Biochemist: The target is small ribosomal subunit protein bS16: MLKIRLKRLGRKKKPSYKIVLMENLSKRDGKDVGEIGCYNPMEKSLVFKKDKLVKAIQHGAYPTDTVRHLIYRIINKSSEK

The starting antibody Fv is: VH: EVQLVQSGAEVKKPGASVKVSCKASGYTITDDYTYWVRQAPGQGLEWIGEILPILDLRNFNEKFKSRATLTVDTSTSTAYLELSSLRSEDTAVYYCARLVLEGYWGQGTLVTVSS VL: DIQMTQSPSSLSASVGDRVTITCKASQNINDYVAWFQQKPGKAPKGLIYSATTLQSGVPSRFSGSGSGTDFTLTISSLQPEDFATYYCQQDTTGSSTFGQGTKVEIK

Structure prediction before any mutation:
């Protein structure tokens, strides 16, 4: 089953994340098959490729709750009045 | 075939609200972005906002974000734009569109705001 | 805020001419650019997405080029049905923005 997950990167004390498409039959050992975006918590910047996100979802990839909550917090909350 | 069919023209008074519908076919509306764009008479295209229902994601042009509401009814495959506190400068054709990768547009809905 | 500056605002051309329309982004937007054609009284119609990819059913005389900040729509040999207004669009995570439009008129 394909999932849309965060993948931790970056240096010690300067973490960054990628939003990745993973073919995963086991939790931590899943194979990374594509990058959809990135998140830098120090800069509070979230960038993702809409075409890759939509294509992944349309092919049955499941976004984890962590990814859903991150996107909502950065995009929806900053847009709300 | 991807199709977006919008509700009919509306005439409103200043201060009212309007709700434009957009029925999608040929794809799964829940899994894709729906964009809302308007065009005032003789003017260019102006992005209002977008919604991706599966993530409950809405993004707005700052100009509209206090007055615009975007929703999708997945059971009818219909997206909605509601724009409140209408002013005469809101007179425009309102389009829904699917613009991630290939672009497909609804036929447009004329909203006229006049006293 | 990402601005898309489209030029020219209008042009006159003859059937058979090569037409070039440019769009400049205020910051790097990679290839997240689309081009649309709109005829009077009609909805816009998709031509190009991802800066260079021709949409299905669009004639091969249309092409897109560029990446980063500078983008170009080219019509290699203008046809009578190509007289219309053309728009570029940036579509990134944070926003979507259209250029002002370019009206292509027959000489």
């Amino acid at each position: 089953m394909l999932k849309i997950r965060l993948k931790r990167l970056g240096r010690k004390k300067k973490p960054s994340y990628k939003i990745v498409l993973m073919e995963n039959l086991s939790k931590r050992d899943g194979k990374d098959v594509g990058e959809i975006g990135c998140y830098n918590p120090m800069e509070k910047s979230l960038v993702f490729k809409k075409d890759k996100l939509v294509k992944a979802i349309q092919h049955g990839a499941y976004p984890t709750d962590t990814v859903r909550h991150l996107i909502y917090r950065i995009i929806n909350k900053s847009s709300e009045k | 075939e991807v199709q977006l069919v919008q509700s009919g023209a509306e005439v409103k008074k200043p201060g009212a609200s309007v709700k434009v519908s957009c029925k999608a076919s040929g794809y799964t509306i829940t899994d894709d972005y729906t964009y809302w764009v308007r065009q005032a008479p003789g003017q260019g295209l102006e992005w209002i906002g977008e919604i991706l229902p599966i993530l409950d994601l809405r993004n707005f042009n700052e100009k509209f974000k206090s007055r615009a509401t975007l929703t999708v009814d997945t059971s009818t495959s219909t997206a909605y734009l509601e724009l409140s506190s209408l002013r005469s400068e809101d007179t425009a054709v309102y389009y829904c569109a699917r613009l991630v990768l290939e672009g497909y547009w609804g036929q447009g809905t004329l909203v006229t705001v006049s006293s | 805020d990402i601005q898309m500056t489209q030029s020219p605002s209008s042009l006159s051309a003859s059937v058979g001419d090569r037409v070039t329309i440019t769009c400049k982004a205020s910051q790097n937007i990679n290839d997240y650019v689309a081009w649309f054609q709109q005829k009077p009284g009609k909805a816009p119609k998709g031509l190009i997405y991802s800066a260079t990819t021709l949409q299905s059913g669009v004639p091969s005389r249309f092409s897109g080029s560029g990446s980063g900040t500078d983008f170009t729509l080219t019509i290699s040999s203008l046809q009578p049905e190509d007289f219309a207004t053309y728009y570029c669009q940036q579509d990134t995570t944070g926003s979507s923005t259209f250029g002002q439009g370019t009206k292509v008129e027959i000489k």

Structural biologist: Every structure and binding effect here is computed, not measured.

Biochemist: Numbering runs sequentially along each chain, with H: for heavy, L: for light and target residues unprefixed. In the model, does H:L55A with H:V100D tighten or loosen the complex?

Structural biologist: It loosens the modelled complex greatly. H:L55 in CDR-H2 rests against P63, R68 and I71, and H:V100 in CDR-H3 against K50, D51 and V54. The mutant has no reliable pose. Losing hydrophobic bulk or putting an acid beside D51 could each hurt.

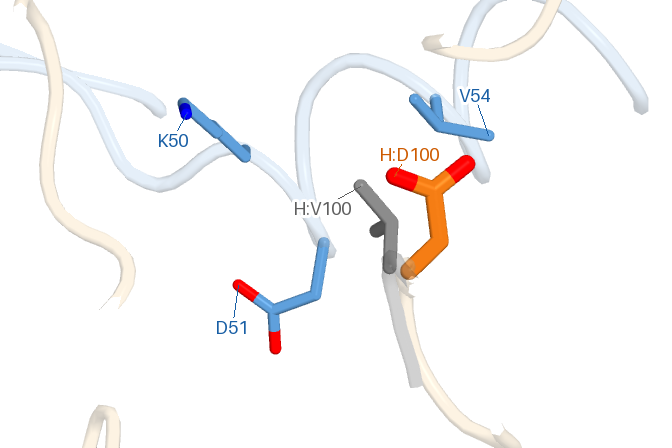
H:V100D overlaid on the earlier pose near K50, D51 and V54, with the old side chain gray, the new orange and target residues blue. Throughout, dashed lines are the polar contacts of just the one model drawn; a bond that most other predictions lack is treated as absent in the text.

Biochemist: Is the predicted effect of H:L101N with L:T93Y on affinity positive, negative or null?

Structural biologist: Strongly negative. H:L101 in CDR-H3 touches D51 and K55, while L:T93 in CDR-L3 meets V47 and F48, hydrogen-bonding to the latter's backbone. The mutant cannot be placed confidently, so crowding by tyrosine is only a guess.

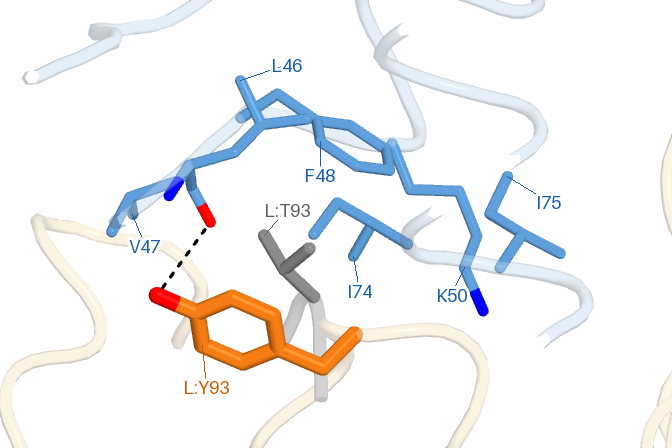
L:T93Y near L46, V47, F48 and K50.

Biochemist: How does binding shift, if at all, with H:Y33V and H:L101N?

Structural biologist: Predicted binding shifts far downward. H:Y33 in CDR-H1 covers K50 and V54; valine only grazes V54, and H:N101 hardly reaches D51. The pose moves, losing an I57 contact and backbone hydrogen bonds to N76. The replacements probably offer too little nonpolar surface.

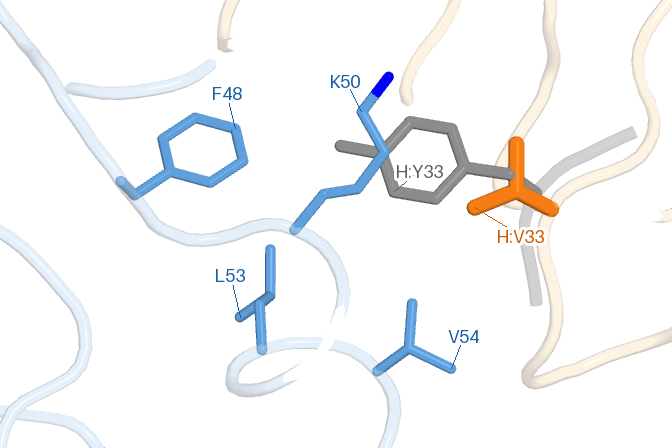
H:Y33V near F48, K50, L53 and V54.

Biochemist: Does the L:G94Y mutant hold the target more tightly?

Structural biologist: Seemingly yes, by prediction, and it becomes the incumbent. This CDR-L3 glycine has no steady contact. Tyrosine lies against L46, I74 and I75 and hydrogen-bonds to the L46 backbone, apparently exploiting a vacant hydrophobic patch.

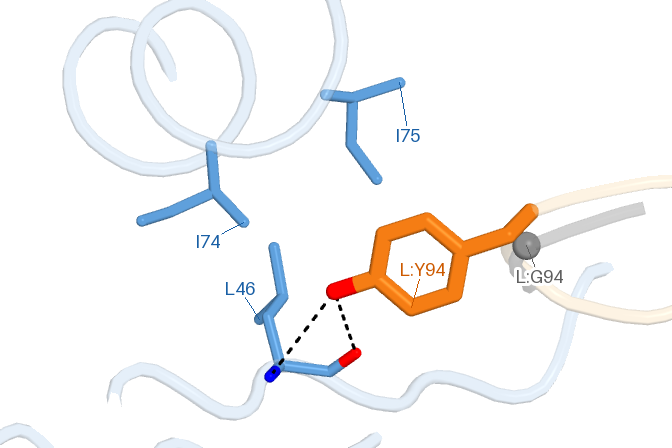
L:G94Y beside L46, I74 and I75.

Biochemist: Does H:I54W with H:N59M tighten or loosen the modelled complex?

Structural biologist: It loosens it sharply. In CDR-H2, H:I54 contacts I57 and H:N59 skims I75. No dependable pose emerges afterward; tryptophan may be too bulky, but this pair cannot establish that.

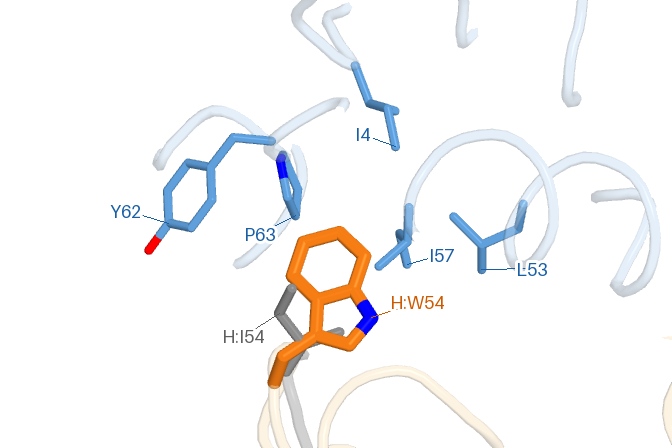
H:I54W overlaid on the earlier pose near L53, I57, Y62 and P63.

Biochemist: Is the computed effect of H:D31M with L:Y32F positive, negative or null?

Structural biologist: About null, so the incumbent stays. Methionine in CDR-H1 keeps the aspartate's I57 contact and adds Q58. Phenylalanine in CDR-L1 leans on K49 as tyrosine does, suggesting the hydroxyl is dispensable.

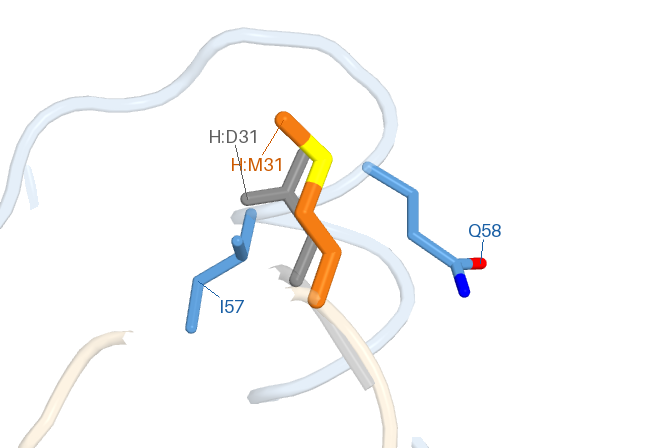
H:D31M beside I57 and Q58.

Biochemist: Can you tell me how predicted binding shifts with H:V100I?

Structural biologist: It hardly shifts. Isoleucine meets K50, D51 and V54 just as valine does, while H:Y35 loses its hydrogen bond to K50. The extra carbon finds no new partner.

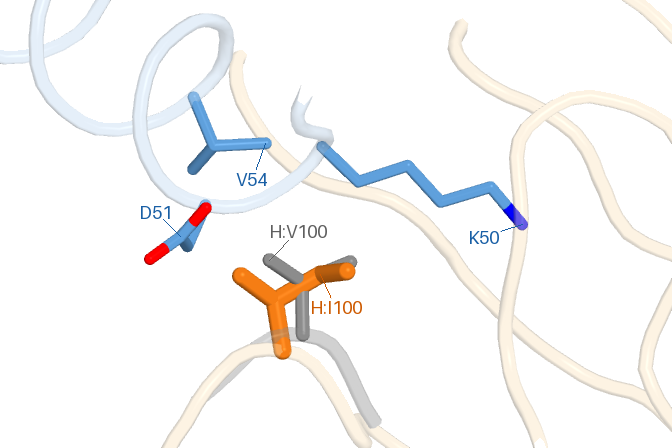
H:V100I beside K50, D51 and V54.

Biochemist: Does H:L101V with L:Y32S hold on more tightly?

Structural biologist: Seemingly not; its modelled grip stays similar. Valine keeps D51 but loses K55, and serine scarcely reaches K49. Elsewhere, H:L55 trades L53 for I71, and framework H:K65 gains contacts with S79 and E80. Either the losses matter little or the gains offset them.

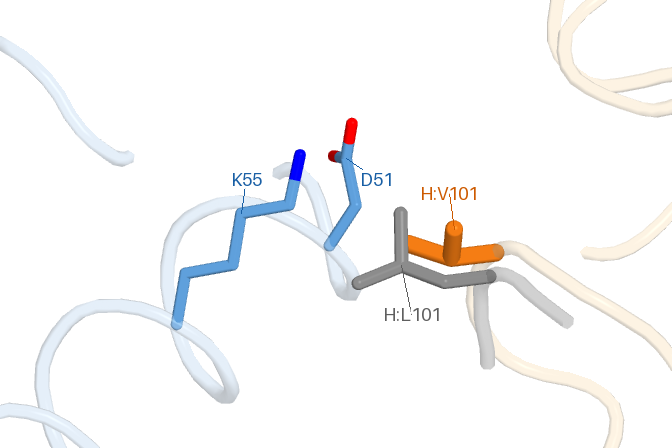
H:L101V near D51 and K55.

Biochemist: Does H:N59M alone tighten or loosen the complex?

Structural biologist: Neither; predicted binding is about the same. Methionine turns a glancing touch on I75 into fuller packing, and H:L55 gains I71, without evident benefit. This points to H:I54W, alone or in combination, as the earlier pair's problem.

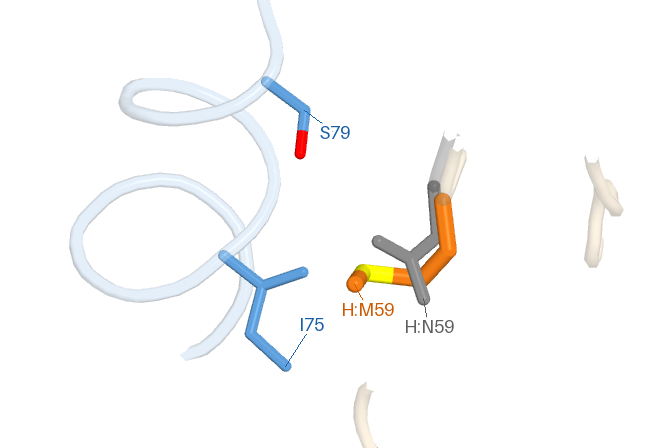
H:N59M near I75 and S79.

Biochemist: Is the expected effect of H:L55F positive, negative or null?

Structural biologist: Essentially null. The ring retains leucine's contacts with L53, P63 and R68 and adds I57 and I71, while H:K65 gains contacts with S79 and E80. The contacts don't explain why nothing improves.

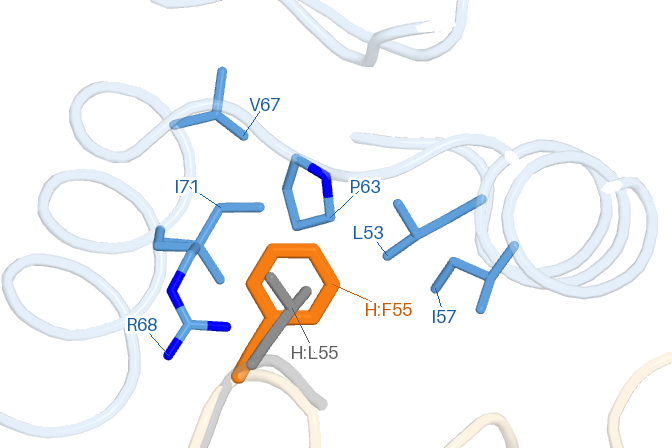
H:L55F among L53, I57, P63, R68 and I71.

Biochemist: Which way, if any, does binding shift with H:D31Y and L:Y32W?

Structural biologist: Computed binding stays about level. H:Y31 keeps the I57 contact, and tryptophan extends from K49 onto V47 and F48. Gains elsewhere include a salt bridge from L:D31 to K49, though shedding water may offset such polar contacts. The incumbent still carries only L:G94Y.

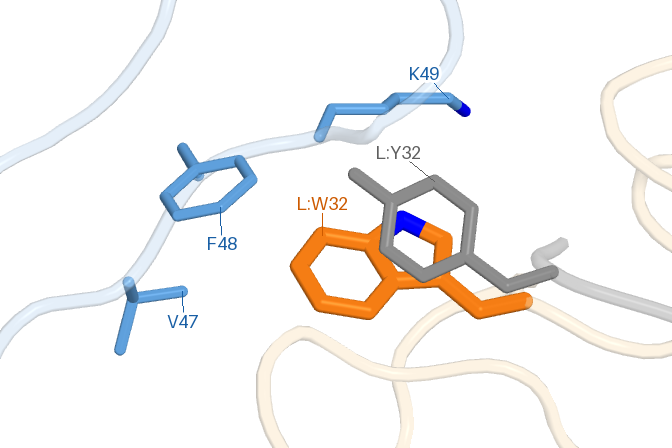
L:Y32W beside V47, F48 and K49.

Biochemist: Does the mutant with H:L52Y and H:L57T grip more tightly?

Structural biologist: It is predicted to, and both CDR-H2 mutations join the incumbent. H:L52 only brushes L53, whereas tyrosine covers L53, V54 and I57. Threonine keeps leucine's partners, I71 and I75. Nearby, H:L55 exchanges L53 and P63 for I71, and H:N59 hydrogen-bonds to S79. Better coverage of the hydrophobic helix face is a plausible cause, but neither mutation is tested alone.

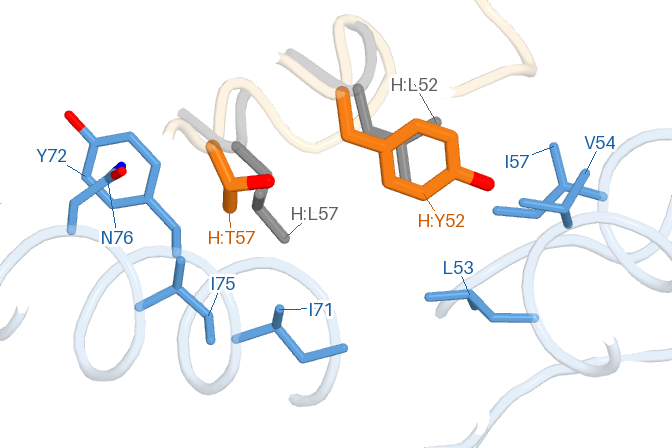
H:L52Y and H:L57T near L53, V54, I57, I71 and I75.

Biochemist: In the model, does H:L101R with L:Y94V tighten or loosen the complex?

Structural biologist: It loosens it severely, leaving no trustworthy pose. Arginine puts a positive charge where leucine touches D51 and K55, and the lysine might repel it. Valine probably cannot match tyrosine's reach to I75, S78 and the L46 backbone. Either could be responsible.

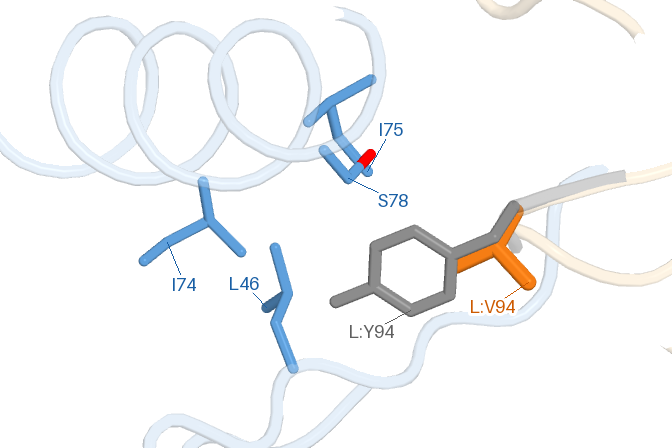
L:Y94V overlaid on the earlier pose near L46, I74, I75 and S78.

Biochemist: Is the predicted effect of H:Y35D with L:Y32K positive, negative or null?

Structural biologist: Heavily negative. H:Y35 in CDR-H1 hydrogen-bonds to K50, and L:Y32 sits against K49. The new geometry is uncertain, but aspartate may fall short of K50, and lysine may repel K49.

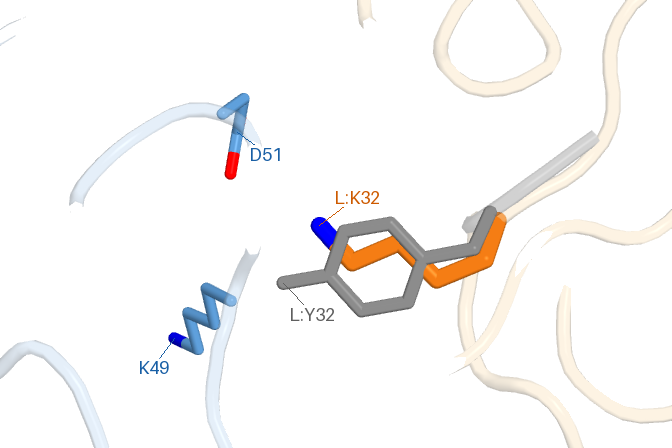
L:Y32K overlaid on the earlier pose near K49 and D51.

Biochemist: How does binding shift, if at all, with H:L55F and L:D91Y?

Structural biologist: Predicted binding shifts upward, and both are kept. Phenylalanine adds L53, I57 and P63 to leucine's R68 and I71. In CDR-L3, tyrosine gives up a salt bridge to K50, instead nestling against K50 and D51 and hydrogen-bonding to D51. L:S50 also bonds to D51, while H:Y52 loses I57 and L:Y94 loses I74. Since H:L55F alone is neutral on the earlier incumbent, L:D91Y may contribute, but the changed background leaves the credit unsettled.

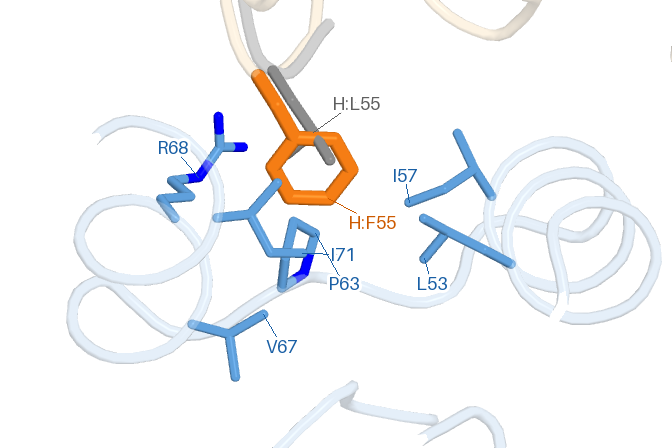
H:L55F with L53, I57, P63, V67, R68 and I71.

Biochemist: Which design comes out best overall?

Structural biologist: The one carrying H:L52Y, H:L55F, H:L57T, L:D91Y and L:G94Y, which has a confidently modelled interface and is predicted to bind far better than the start: VH: EVQLVQSGAEVKKPGASVKVSCKASGYTITDDYTYWVRQAPGQGLEWIGEIYPIFDTRNFNEKFKSRATLTVDTSTSTAYLELSSLRSEDTAVYYCARLVLEGYWGQGTLVTVSS VL: DIQMTQSPSSLSASVGDRVTITCKASQNINDYVAWFQQKPGKAPKGLIYSATTLQSGVPSRFSGSGSGTDFTLTISSLQPEDFATYYCQQYTTYSSTFGQGTKVEIK

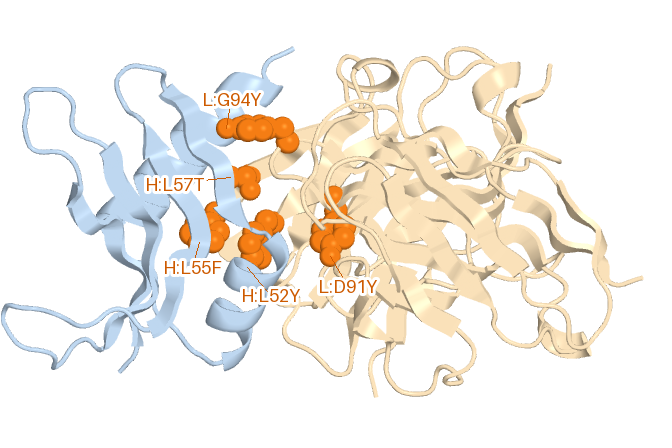
The whole final complex, with the target pale blue, the binder pale orange and side chains differing from the start as orange spheres.

Biochemist: So what does this target want from a binder?

Structural biologist: The predictions favor aromatic side chains on its hydrophobic patches, most clearly L:Y94 beside L46 and I75. As pairs, they favor H:Y52 with H:T57 along the helices, and H:F55 near I57 and I71 with L:Y91 at K50 and D51.

They also favor keeping K50 surrounded, with packing from H:Y33 and H:V100, a hydrogen bond from H:Y35 and a salt bridge from H:E50, while aliphatic H:I54 meets I57 and compact L:T93 meets F48. Larger residues at H:D31, H:N59 and L:Y32 bring no evident gain.

What to avoid is inferred only from paired mutations: shrinking H:Y33, H:Y35, H:F55 or L:Y94, putting large rings at H:I54 or L:T93, making H:V100 or H:L101 polar or charged, and placing lysine beside K49.